Interviewer: What surface does this nanobody cover?

Designer: A strand and neighbouring helices and loops on thioredoxin from a Dependentiae bacterium. All complexes here are modelled, and all binding outcomes are predicted rather than measured.

Interviewer: The target sequence is: MVQDITNNTFKKEVLESTKPVIIDAYASWCGPCQHMSPIFEEVANALGDSCTFFKLNVDEERELAAHLSIASIPTFLFFKNGVLASTESGYLSKADFEGKVTKLVKS

The starting nanobody is: EVQLVESGGGLVQPGGSLRLSCVGSGRTFRIQAWGWYRQAPGQEPEFLARILLLDYTKYADSVKGRFTISRDLAKSTVYLQMDYLKPEDTAVYYCNAIEWGSEEEAWGQGTQVTVSS

Folding the sequences together gives this model.
Amino acid sequence: MVQDITNNTFKKEVLESTKPVIIDAYASWCGPCQHMSPIFEEVANALGDSCTFFKLNVDEERELAAHLSIASIPTFLFFKNGVLASTESGYLSKADFEGKVTKLVKS
Amino acid sequence: EVQLVESGGGLVQPGGSLRLSCVGSGRTFRIQAWGWYRQAPGQEPEFLARILLLDYTKYADSVKGRFTISRDLAKSTVYLQMDYLKPEDTAVYYCNAIEWGSEEEAWGQGTQVTVSS
Repeated sequence: MVQDITNNTFKKEVLESTKPVIIDAYASWCGPCQHMSPIFEEVANALGDSCTFFKLNVDEERELAAHLSIASIPTFLFFKNGVLASTESGYLSKADFEGKVTKLVKS
Repeated sequence: EVQLVESGGGLVQPGGSLRLSCVGSGRTFRIQAWGWYRQAPGQEPEFLARILLLDYTKYADSVKGRFTISRDLAKSTVYLQMDYLKPEDTAVYYCNAIEWGSEEEAWGQGTQVTVSS
């Protein structure tokens, strides 16, 4: 089960991470987020040795979501070495999402 | 595009201090990270310090405890306070910046720091 990131854990888990970090920004009311959730969990299980996966509840972490400039959900944030390398918004097929994770890991 | 200009370098005696400044211009609101590097003649560039989101800082072991990175977002300026300077710190010091959602870096022209007795 992919854990939620919070304002209190963001520095340790994302900024200090030596692995790439992928964050799924969501809200409980978001239908496309709910449809994406099993895909995100499946990819996290398959690629969790190469990078770390978190979810971010934008309703519970409003200040952090604002710092990250999240304007729509779902949004996927791709971090490497504490730096936001790219973002993707909207539903993604498993193949498209896996491809983006693999690109981040190889870069 | 972001443009960076370093200043504050100069000649200082061993044990002395200097504060470097790096002023950004252009699309500076898009900067997510600022950093400092240095390069002595004939050597590879050396990472020194970086300031990230939420003012989180990282330092190279070689300068930890002696150098402090800080920033003033209102002035689009990052600083490097260098204390207890040694002759080995002699180098050209470069500021860099990383834009939001990118790994591409912008670089300044550098400022010379010379530490000699």

Numbering each chain sequentially, without an antibody scheme, where do they meet?

Designer: The binder's CDR3 loop and Q32 lie along the target's V83–A85 strand, while CDR2 reaches the helices around target F10 and H67.

Interviewer: Is L54F+G101N better, worse or the same for binding?

Designer: Better, by prediction, so it becomes the current lead. Binder F54 keeps target F10 and H67, trading its K11 contacts for L64. Binder N101 retains the backbone hydrogen bond to target L84, adds packing against S86 and T87, and hydrogen-bonds to T87. Either swap could be responsible.

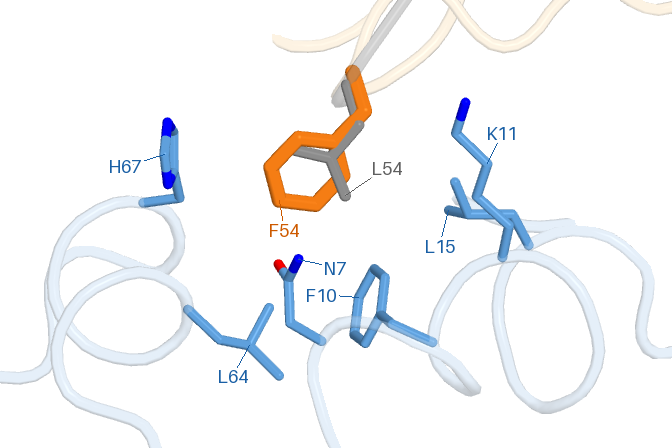
L54F, with the old side chain gray, the new orange, and target residues including F10, L64 and H67 blue. In every panel, a dashed line is a polar contact in that particular model; the description keeps to bonds found in a majority of the models.

Interviewer: How would you describe the impact of L53I+N101L?

Designer: Strongly negative, the model predicts. The binder cannot be placed reliably. Its L53 had touched target F10 and L15, and leucine at 101 cannot reproduce asparagine's side-chain hydrogen bonding, which may matter.

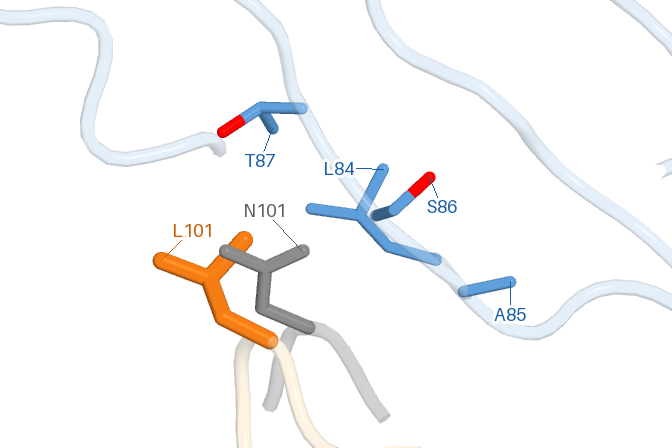
N101L beside target L84, S86 and T87.

Interviewer: Is Y56L+S102L harmful or helpful?

Designer: Very harmful, by prediction, with no dependable pose. In the current lead, Y56 rests against target K11, L15 and E16, and binder S102 pairs its backbone with target L84 and A85. Leucines might disturb either arrangement.

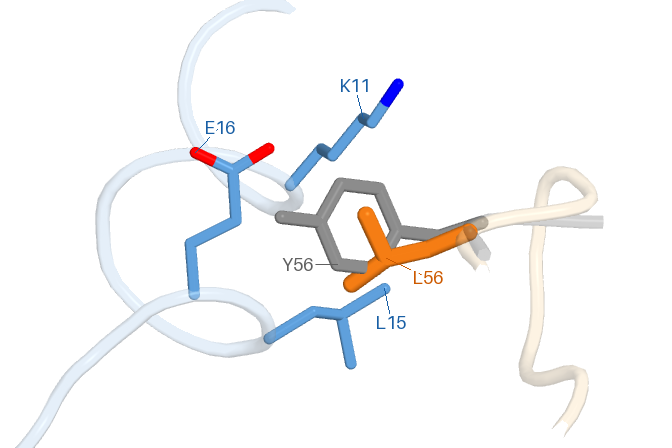
Y56L beside target K11, L15 and E16.

Interviewer: Q32F+N101T: keep or toss?

Designer: Toss; predicted binding worsens sharply, and placement becomes uncertain. Binder Q32 had packed against target V83 and L84 and hydrogen-bonded to L84's backbone. Phenylalanine lacks that amide, and threonine may be too short to replace N101.

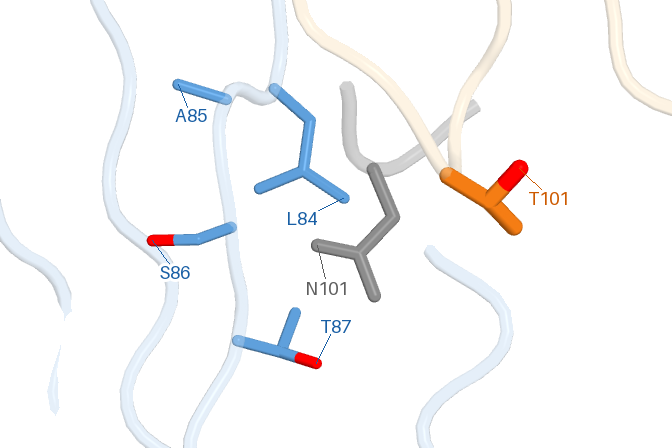
N101T laid onto the earlier pose, beside target L84 through T87.

Interviewer: Does I31V+E103L improve affinity?

Designer: Yes, predicted affinity improves, and both swaps carry forward. Binder L103 adds target V83 to the existing A85 contact, plausibly suiting this nonpolar patch better than charged glutamate. Position 31 makes no lasting contact either way. Elsewhere, binder R30 gains hydrogen bonds to target H67 and S69, while binder K58 loses one to target L15.

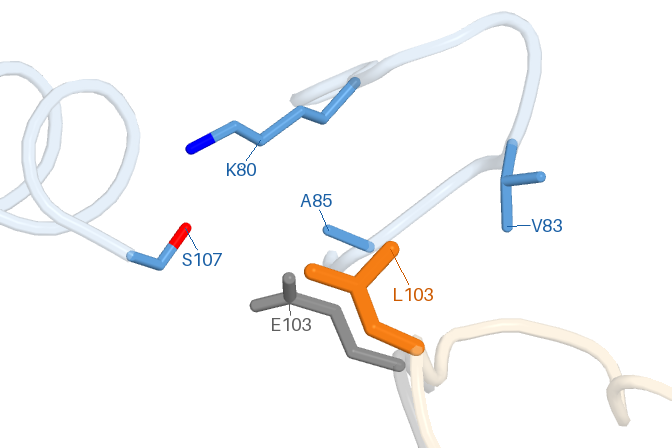
E103L beside target K80, V83 and A85.

Interviewer: Is Y56E+S102M better, worse or the same as the current lead?

Designer: Far worse in the prediction, with no trustworthy complex. Glutamate replaces the binder's aromatic ring with a negative charge near target E16, possibly causing repulsion. Methionine might also upset backbone pairing at 102.

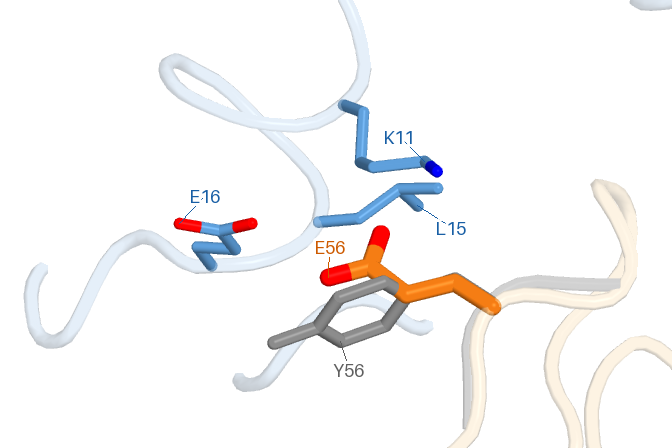
Y56E laid onto the earlier pose, beside target K11, L15 and E16.

Interviewer: What is the impact of Q32W+N101H?

Designer: Strongly negative, as modelled. No convincing pose emerges. Both binder amides had hydrogen-bonded to the target strand, at L84 and T87, and rings may be too bulky there.

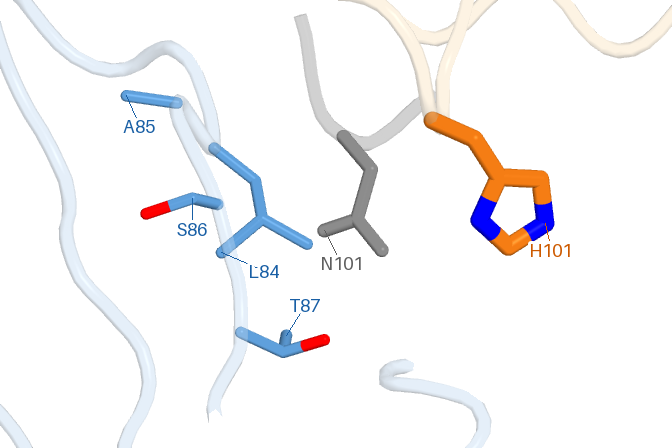
N101H laid onto the earlier pose, beside target L84 through T87.

Interviewer: Is Y56N+L103Y harmful or helpful?

Designer: Very harmful, the prediction says, leaving the binder's position unresolved. Asparagine offers less surface to target K11, L15 and E16, while tyrosine may fit poorly where leucine met target V83 and A85.

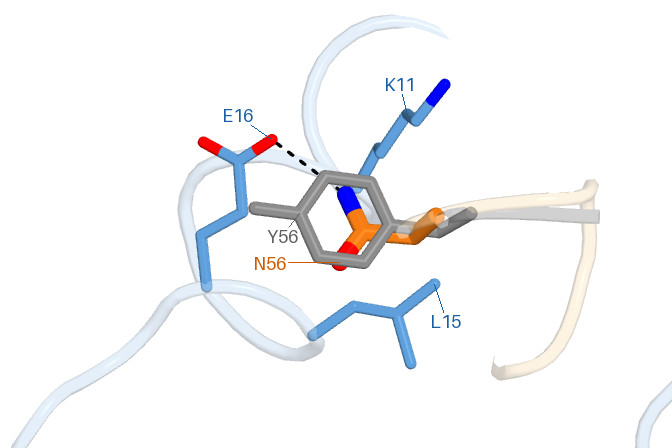
Y56N beside target K11, L15 and E16.

Interviewer: Y56F+N101S: keep or toss?

Designer: Toss; computed binding worsens greatly. Binder F56 keeps tyrosine's packing partners, but S101 has no stable contact, and S102 loses its backbone bonds to target L84 and A85. That points toward the serine swap, without isolating it.

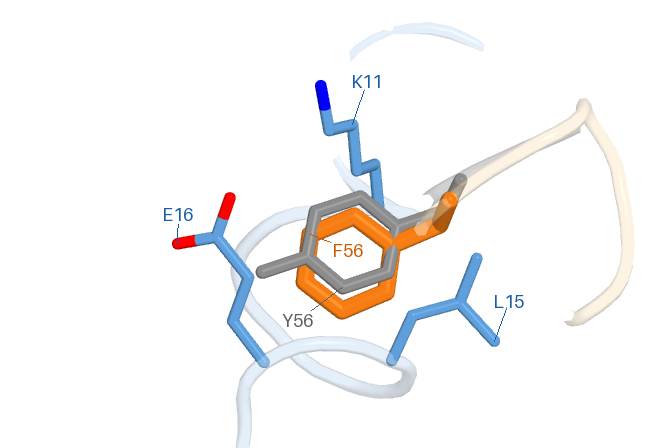
Y56F beside target K11, L15 and E16.

Interviewer: Does L52Y+S102G improve affinity?

Designer: No, expected affinity drops steeply, and the docking is unreliable. Binder L52 had rested on target G82, where tyrosine adds bulk. Glycine at 102 can still make backbone bonds, but its flexibility may loosen the pairing.

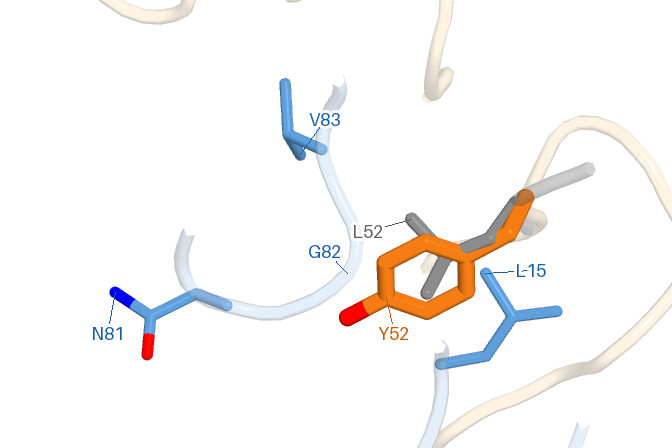
L52Y laid onto the earlier pose, beside target G82 and V83.

Interviewer: Is K58I+L103F better, worse or the same?

Designer: Much worse, by prediction. Binder position 58 only grazes target L15 either way. Binder F103 keeps target A85 but trades V83 for K80, and binder N101 loses its hold on target S86 and T87. The larger ring may displace CDR3.

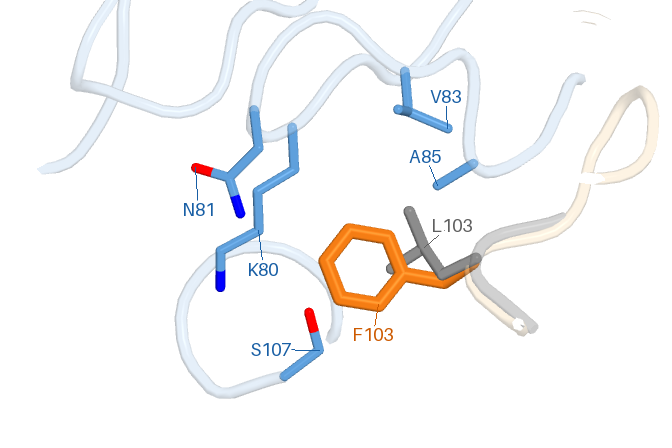
L103F beside target K80, V83 and A85.

Interviewer: How does R30T+Q32V affect binding?

Designer: Very negatively, the model suggests, with no credible placement. These shorter side chains probably cannot replace binder R30's hydrogen bonds to target H67 and S69, or binder Q32's to target L84.

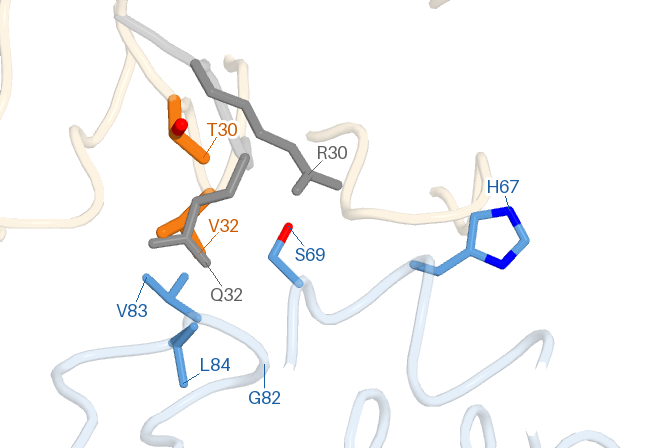
R30T+Q32V laid onto the earlier pose, beside target H67, S69, V83 and L84.

Interviewer: Is L52Y+N101Q harmful or helpful?

Designer: Very harmful, as computed. Binder Y52 reaches target V83 as well as G82, but binder Q101 loses steady contact and S102's backbone pairing disappears. Glutamine's extra carbon may put the amide out of position.

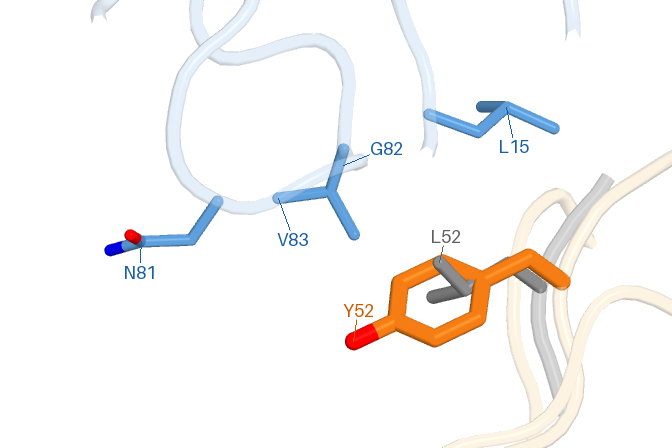
L52Y beside target N81, G82 and V83.

Interviewer: L52F+E99L: keep or toss?

Designer: Keep; predicted binding improves, making this the current lead. Binder F52 adds target V83 to G82, and that broader nonpolar contact may help. Position 99 has no persistent contact before or after, so contacts cannot explain its role. Binder N101 now packs against target L84 instead of bonding to its backbone, and binder L103 loses target V83.

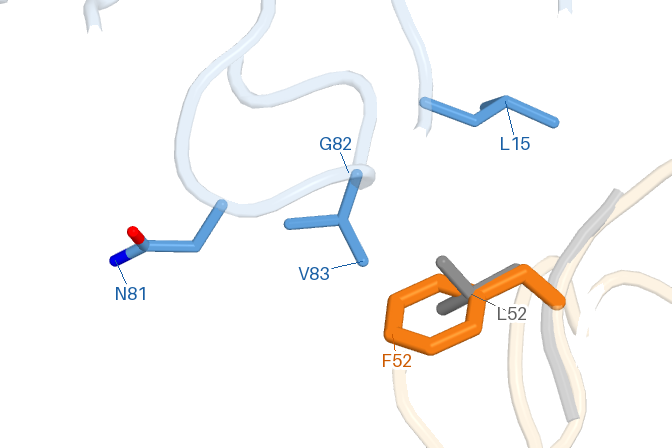
L52F beside target N81, G82 and V83.

Interviewer: Is F52G+F54L better, worse or the same?

Designer: Worse, by prediction. Binder G52 gives up target G82 and V83, while binder L54 keeps target F10 and H67 but misses L64. Binder L53 picks up target L15 and F79, apparently too little to replace the two rings.

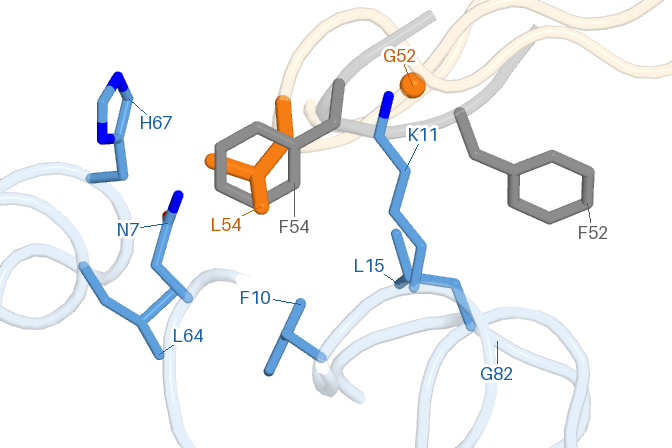
F52G+F54L beside target F10, L64, H67 and G82.

Interviewer: How would you describe the impact of R30G+L103A?

Designer: Strongly negative, the model predicts. Glycine loses the hydrogen bonds to target H67 and S69, alanine merely brushes the strand, and binder S102 loses its backbone bond to target L84. Either truncation could contribute.

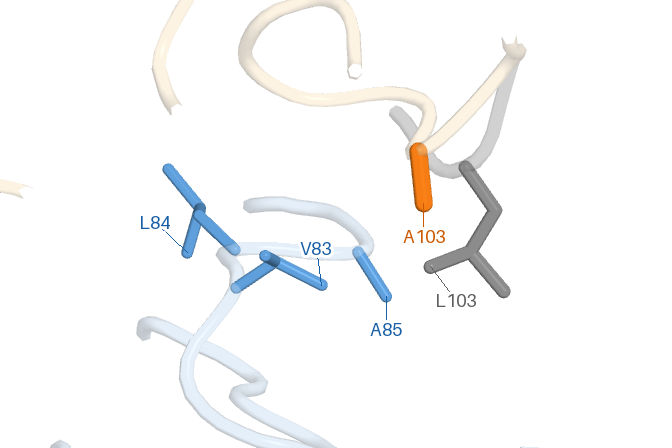
L103A beside target V83, L84 and A85.

Interviewer: Which design is best overall?

Designer: The one carrying I31V+L52F+L54F+E99L+G101N+E103L, predicted to bind far better than the start: EVQLVESGGGLVQPGGSLRLSCVGSGRTFRVQAWGWYRQAPGQEPEFLARIFLFDYTKYADSVKGRFTISRDLAKSTVYLQMDYLKPEDTAVYYCNAILWNSLEEAWGQGTQVTVSS

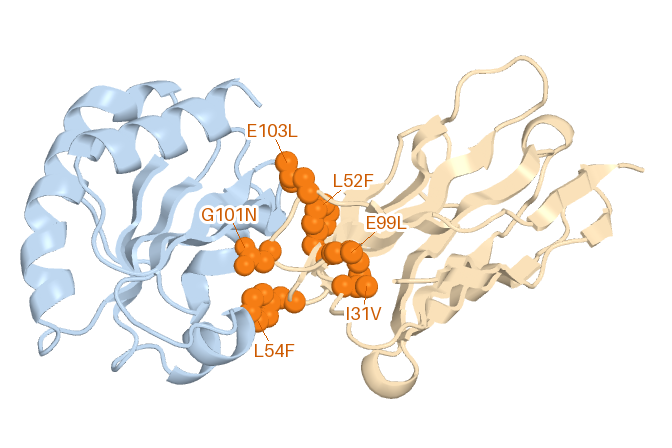
The final complex, with the target pale blue, the binder pale orange, and side chains changed from the start as orange spheres.

Interviewer: What does this target want from a binder?

Designer: Swaps came in pairs, so individual preferences are inferences. The predictions favor well-placed hydrogen bonds: binder N101 to target T87, Q32 to target L84, R30 to target H67 and S69, and S102's backbone to target L84 and A85.

Around those, they favor aromatic or nonpolar packing: binder F52 on target G82 and V83, F54 on target F10, L64 and H67, Y56 on target K11, L15 and E16, and L103 on target A85. Binder I98 and W100 also pack, but are never varied.

They disfavor designs that replace the amides at binder positions 32 and 101 or the serine at 102, shorten R30, remove the rings at 52, 54 or 56, or put alanine or an aromatic at 103.